Scientist: The target is a DUF6915 domain-containing protein from Pseudomonadota: MAHCYYHALSSVRKWGGTVDDYLPLHQWFDQSKAILADPRHRALRHHAEGIFMLETLFGETLVNADGRVVPVRLVGEQHVREDLGSIPSFADWARLITPQSWMLRGNPLDGAEGVTIDMPLPGEAVSSRNEPPVGGAVSTMI

The starting nanobody, numbered sequentially, is: QVQLVESGGGLVQPGRSLRLSCAASGYTLSSSYVAWYRQAPGKQRELVASIYINGSTSYADSVKGRFTISRDNGKNTVYLQMNSLKPEDTAVYYCNVLPRGYWGQGTQVTVSS

A model of the two together, with the target as the first chain:
Amino acid sequence: MAHCYYHALSSVRKWGGTVDDYLPLHQWFDQSKAILADPRHRALRHHAEGIFMLETLFGETLVNADGRVVPVRLVGEQHVREDLGSIPSFADWARLITPQSWMLRGNPLDGAEGVTIDMPLPGEAVSSRNEPPVGGAVSTMI
Amino acid sequence: QVQLVESGGGLVQPGRSLRLSCAASGYTLSSSYVAWYRQAPGKQRELVASIYINGSTSYADSVKGRFTISRDNGKNTVYLQMNSLKPEDTAVYYCNVLPRGYWGQGTQVTVSS
């Protein structure tokens, strides 16, 4: 609640207009708190694919109270960057989930290769792996 | 030039229903995000229900299961069906439209025995 108003005020500082121009977009990102009431709720929407969904739901642009055309993508990027310090992909989030046997249930394997789970190897060099901030910390790990 | 007019408010007893309307002129609602907000005296304005460009909807927890937002593109109107009304639903209800950030004047809903 108060966090969404902070993001909307930040949008006003960047592009003008009023809080009401941006608030619905910022509220949308945080609606996943109704599903999971801790910071991990952000895995649902705080990523590049969530920003594309924002455009699908609200349109590609908005016109603020000052008459300025503002790309919705930029508002989405602002929200995610302010919360996480970077813009992860959904894949970045998903790779943090330990694979479970039930994830493969629909795969018709006949003893051959089927589903490959793309997981970074332990000790892998610092390639472009991004981990979202947790509790204010940002870490790129091997 | 764009006008949003809310209507359908009134005084009703708890447990009854009302349907609010948000009719637009000078602006097409079918390609817009539309939301209902409410504000009780001395309280912050709160989001109640949204209908997105793709037709999907979302609701505040306090009204989920009781309120339904819908859109009639032929009438350029968005509705809020409010069932099982409670005294806590008493507020001025506003509709809001993006991308233009336009607001209506509000309609009073009072739920009281």

Binding is judged from modelled interfaces, so structures and outcomes alike are computed, not measured.

What does I53F+N54Y+L98V+R100H do to the binder? Its I53 forms a backbone hydrogen bond with target L57 and rests against L57 and F58. N54 grazes target T56 and L57, L98 meets target P24 and F58, and R100 lies against target V63.

Colleague: Predicted affinity falls sharply, so the starting sequence remains the working design. The mutant cannot be placed reliably on the target, and no one mutation can be blamed.

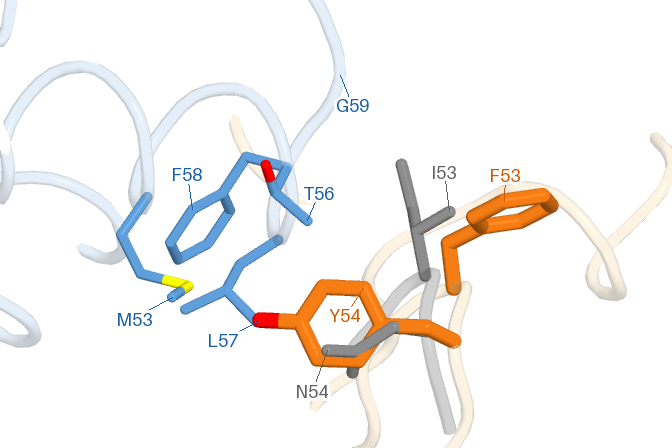
Binder I53F+N54Y is overlaid on the earlier pose near target L57 and F58, with old side chains gray, new ones orange and target residues blue. Each close-up shows one of several predicted models, with close polar atoms joined by dashes; the text counts only contacts that most of the models share.

Scientist: What about N54K+S58L+R100K? Besides N54 and R100, it changes binder S58, which brushes target Q31.

Colleague: It ranks far lower. With no dependable model of the complex, contacts cannot explain why.

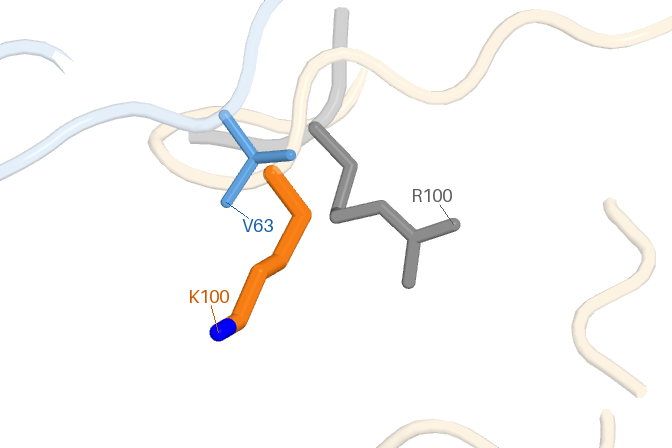
Binder R100K is shown beside target V63.

Scientist: And S56N alone? That CDR2 serine only skims target L57.

Colleague: It is predicted to impair binding, and the binder's placement becomes uncertain. So light an original contact offers little explanation.

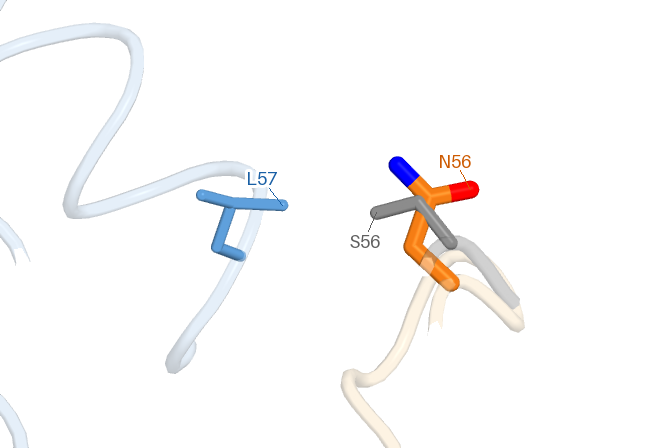
Binder S56N is shown near target L57.

Scientist: How does S31D+N54D+P99T fare? Binder S31 in CDR1 has no lasting contact, and N54 grazes target T56 and L57. P99 in CDR3 sits against target L62 and makes a backbone hydrogen bond with V63.

Colleague: Predicted affinity rises greatly, and this becomes the working design. Binder D31 has no steady partner, D54 grazes target L57, and T99 lightly touches target F58, G59 and T61 through V63. The backbone bond to V63 now comes from binder L98, R100 loses its packing there, and framework L47 shifts from target Q27 to P24. Removing the rigid proline may let CDR3 settle differently along the target strand, though none of the mutations is tested alone.

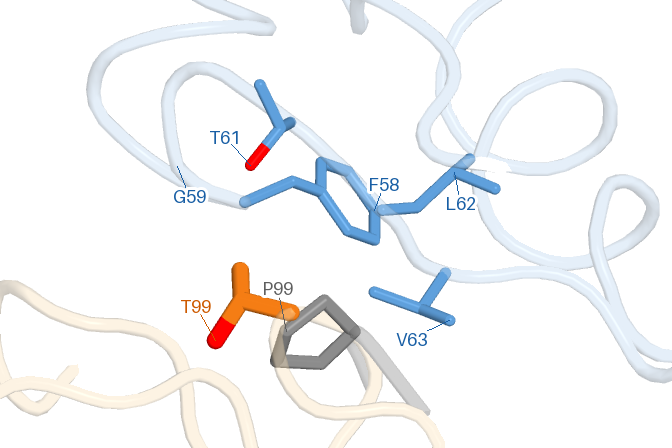
Binder P99T is shown with target F58, T61, L62 and V63.

Scientist: What happens with I53V, at the CDR2 position resting on target L57 and F58?

Colleague: It is a much poorer predicted binder. Valine keeps the backbone bond and both packing partners, so the contacts don't explain the drop. Being one carbon smaller, it may fill this hydrophobic patch less well.

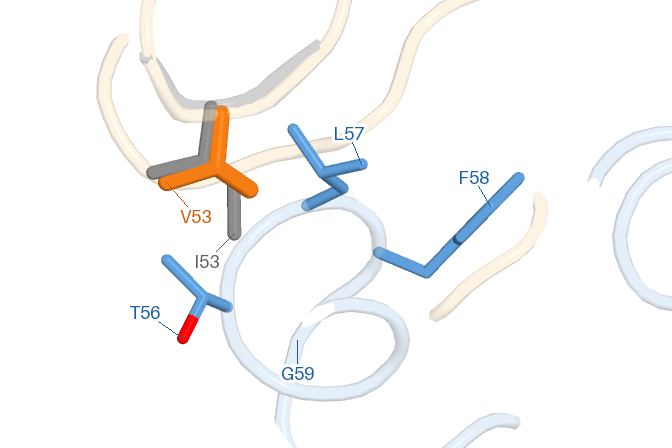
Binder I53V is shown against target L57 and F58.

Scientist: Take I53L+S56N+S58D+T99N. Binder I53 sits on that patch, S56 skims target L57, S58 brushes target Q31, and T99 loosely meets the stretch from target F58 to V63.

Colleague: This ranks higher, and all four mutations carry forward. Binder L53 keeps the isoleucine's contacts and also reaches target G59. Binder D58 hydrogen-bonds to target Q31, and N99 to the backbone of target F58 and T61, while N56 has no steady contact. A carboxylate suits glutamine's amide, and asparagine can satisfy exposed backbone groups. These bonds and the leucine's reach plausibly help, but their shares cannot be separated.

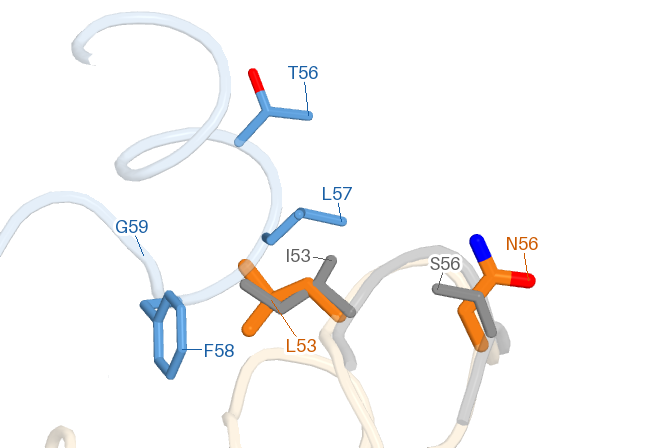
Binder I53L+S56N is shown with target L57, F58 and G59.

Scientist: What of L53Q+N99L+R100Y? Binder L53 covers target L57 through G59, N99 bonds to the target backbone, and R100 now just brushes target V63.

Colleague: It ranks far worse than the working design, with no trustworthy bound arrangement. Glutamine may be too polar for the patch, and leucine's side chain cannot form asparagine's hydrogen bonds.

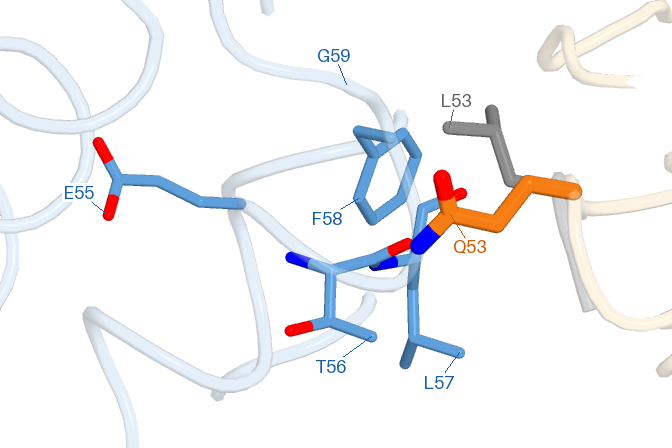
Binder L53Q is overlaid on the earlier pose near target L57 and F58.

Scientist: And D54N, restoring the binder's original asparagine? The aspartate makes only glancing contact with target L57.

Colleague: It is predicted to improve binding and joins the working design. N54 touches target L57 just as lightly, and binder L98 stops packing against target F58, so the contacts give no clear reason. The result does suggest that N54D was not what drove the earlier gain.

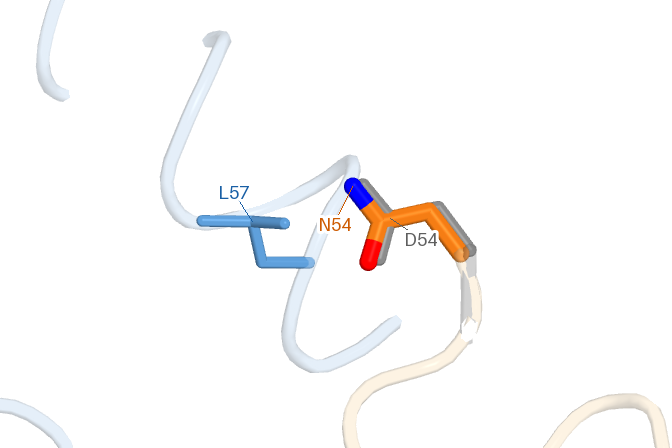
Binder D54N is shown beside target L57.

Scientist: How about Y33H+N54G+R100K? Binder Y33 in CDR1 leans on target P24 and F58, while N54 and R100 graze target L57 and V63, respectively.

Colleague: Predicted affinity falls steeply, and no reliable complex emerges. The smaller, more polar histidine might cover the proline and phenylalanine poorly, although the other mutations could contribute.

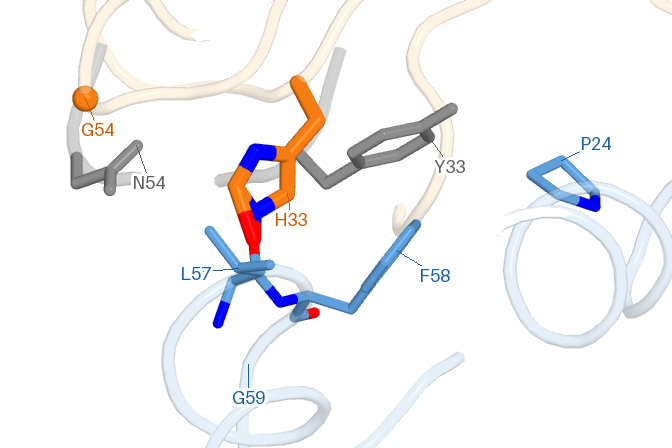
Binder Y33H+N54G is shown with target P24, L57 and F58.

Scientist: What does L53M+D58R+N99W give? It changes the leucine on the hydrophobic patch, the aspartate bonded to target Q31 and the asparagine bonded to the target backbone.

Colleague: A far poorer predicted binder, whose position on the target is unresolved. Arginine reverses the charge and tryptophan adds considerable bulk, so either could disrupt those hydrogen bonds.

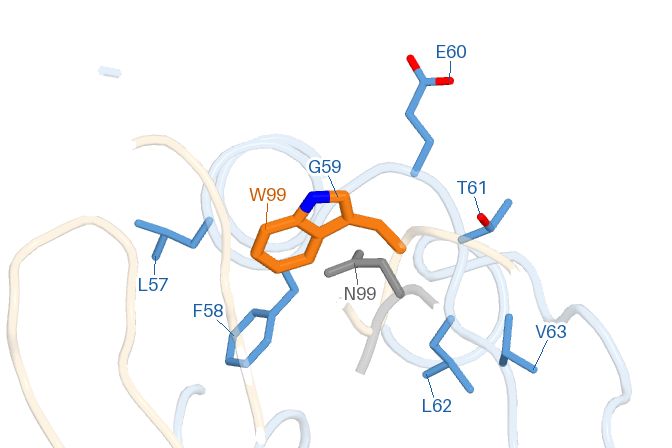
Binder N99W is shown near target F58, T61 and L62.

Scientist: And L53E+N99R+G101V? Alongside L53 on the patch and N99 on the target backbone, it alters binder G101, which skims target V63.

Colleague: That mutant ranks much lower, and its contacts cannot be assigned with confidence. A charge against hydrophobic residues is probably costly, and the larger side chains may crowd CDR3.

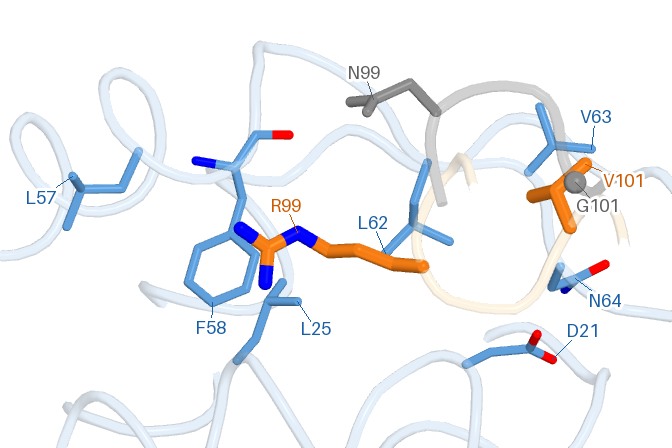
Binder N99R+G101V is overlaid on the earlier pose near target F58, L62 and V63.

Scientist: Consider L53A+D58S+L98R+N99S. Binder L98 rests on target L62 and pairs with the V63 backbone. The other three hold the patch, target Q31, and the backbone of target F58 and T61.

Colleague: It is predicted to impair binding severely, leaving no credible placement. The shorter side chains may fail to reach their partners, while arginine would put a charge beside target L62.

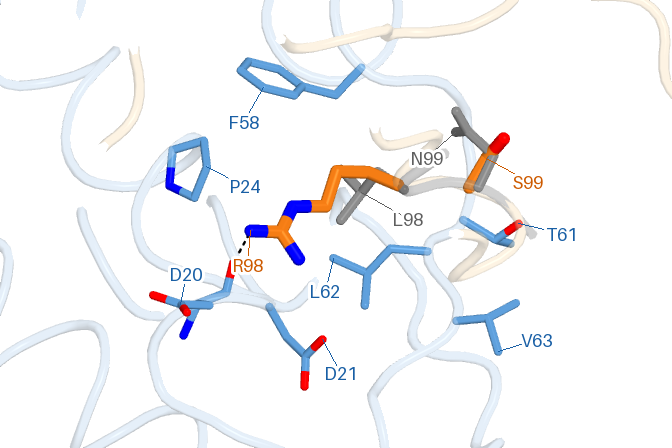
Binder L98R+N99S is shown with target F58, T61, L62 and V63.

Scientist: What does L53N do by itself? The leucine lies across target L57, F58 and G59.

Colleague: Predicted affinity falls a long way. Asparagine keeps the backbone bond and packing with target L57 but loses F58 and G59, although binder L98 regains target F58. Since asparagine is close to leucine in shape, this suggests the position needs hydrophobic bulk as well as its backbone bond.

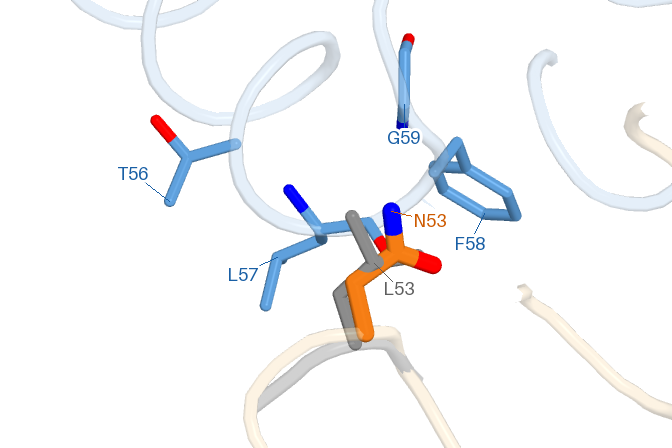
Binder L53N is shown against target L57, F58 and G59.

Scientist: And Y33T+L53R+G101K? Binder Y33 meets target P24 and F58, L53 covers the patch, and G101 lightly touches target V63.

Colleague: It ranks far worse, with no convincing bound structure. Replacing two side chains that rest on target F58 may strip away hydrophobic contact, though the added lysine could matter too.

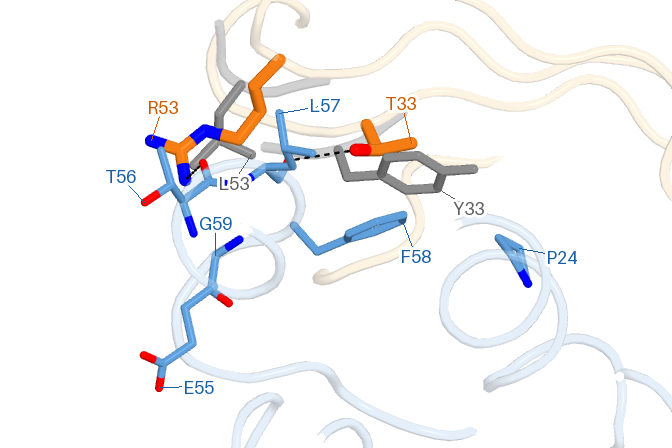
Binder Y33T+L53R is shown with target P24, L57 and F58.

Scientist: What about L53K+N54G+N99Y? Binder L53 spans target L57 through G59, N54 grazes target L57, and N99 bonds to the backbone of target F58 and T61.

Colleague: This is a much poorer predicted binder, too uncertainly placed to read its contacts. Lysine's charge probably suits the patch badly, and tyrosine may not fit where asparagine does.

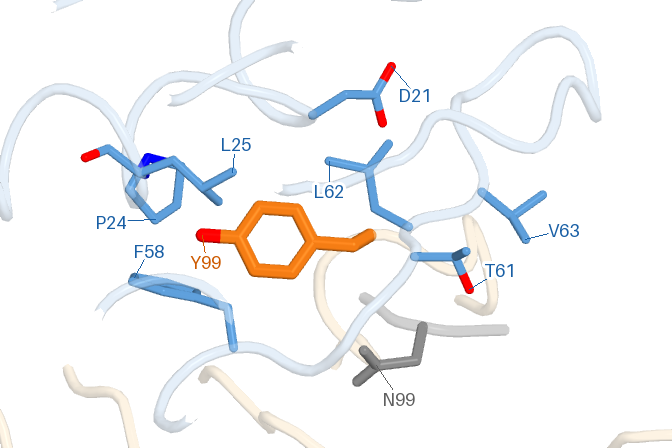
Binder N99Y is overlaid on the earlier pose near target F58, T61 and L62.

Scientist: Which design ranks best overall?

Colleague: The one carrying S31D+I53L+S56N+S58D+P99N, with position 54 back to asparagine. It ranks far higher than the start and has a confidently predicted interface: QVQLVESGGGLVQPGRSLRLSCAASGYTLSDSYVAWYRQAPGKQRELVASIYLNGNTDYADSVKGRFTISRDNGKNTVYLQMNSLKPEDTAVYYCNVLNRGYWGQGTQVTVSS

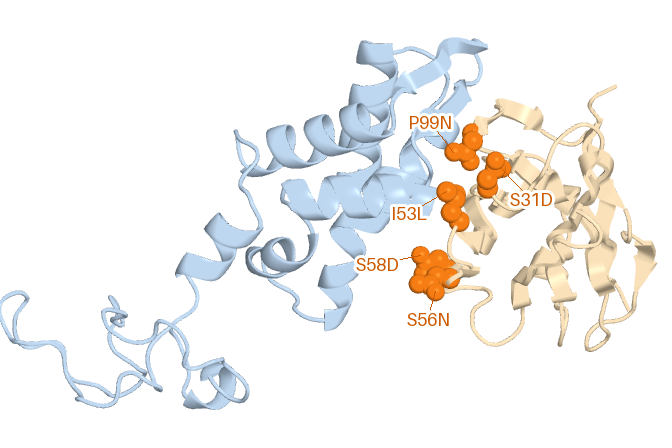
The final complex shows the target in pale blue and the binder in pale orange, with side chains that differ from the start as orange spheres.

Scientist: So what does this target want from a binder?

Colleague: The predictions favor hydrophobic cover for target P24, L57 and F58, supplied by binder Y33, L47, Y52 and L53. Position 53 has the clearest evidence: leucine or isoleucine serves, whereas smaller valine or polar asparagine alone sharply lowers predicted affinity.

Along the target strand, they favor binder L98, lying on target L62 and pairing with the V63 backbone, and a compact hydrogen-bonding asparagine at 99. Binder D58 adds a hydrogen bond to target Q31. These preferences are less certain because they come from combined mutations. Framework Y37 and R45, never varied, hold target D20 through a hydrogen bond and a salt bridge.

The combinations to avoid, on these predictions, put charge at binder 53 or 98, place bulky side chains at 99, or give up the tyrosine at 33.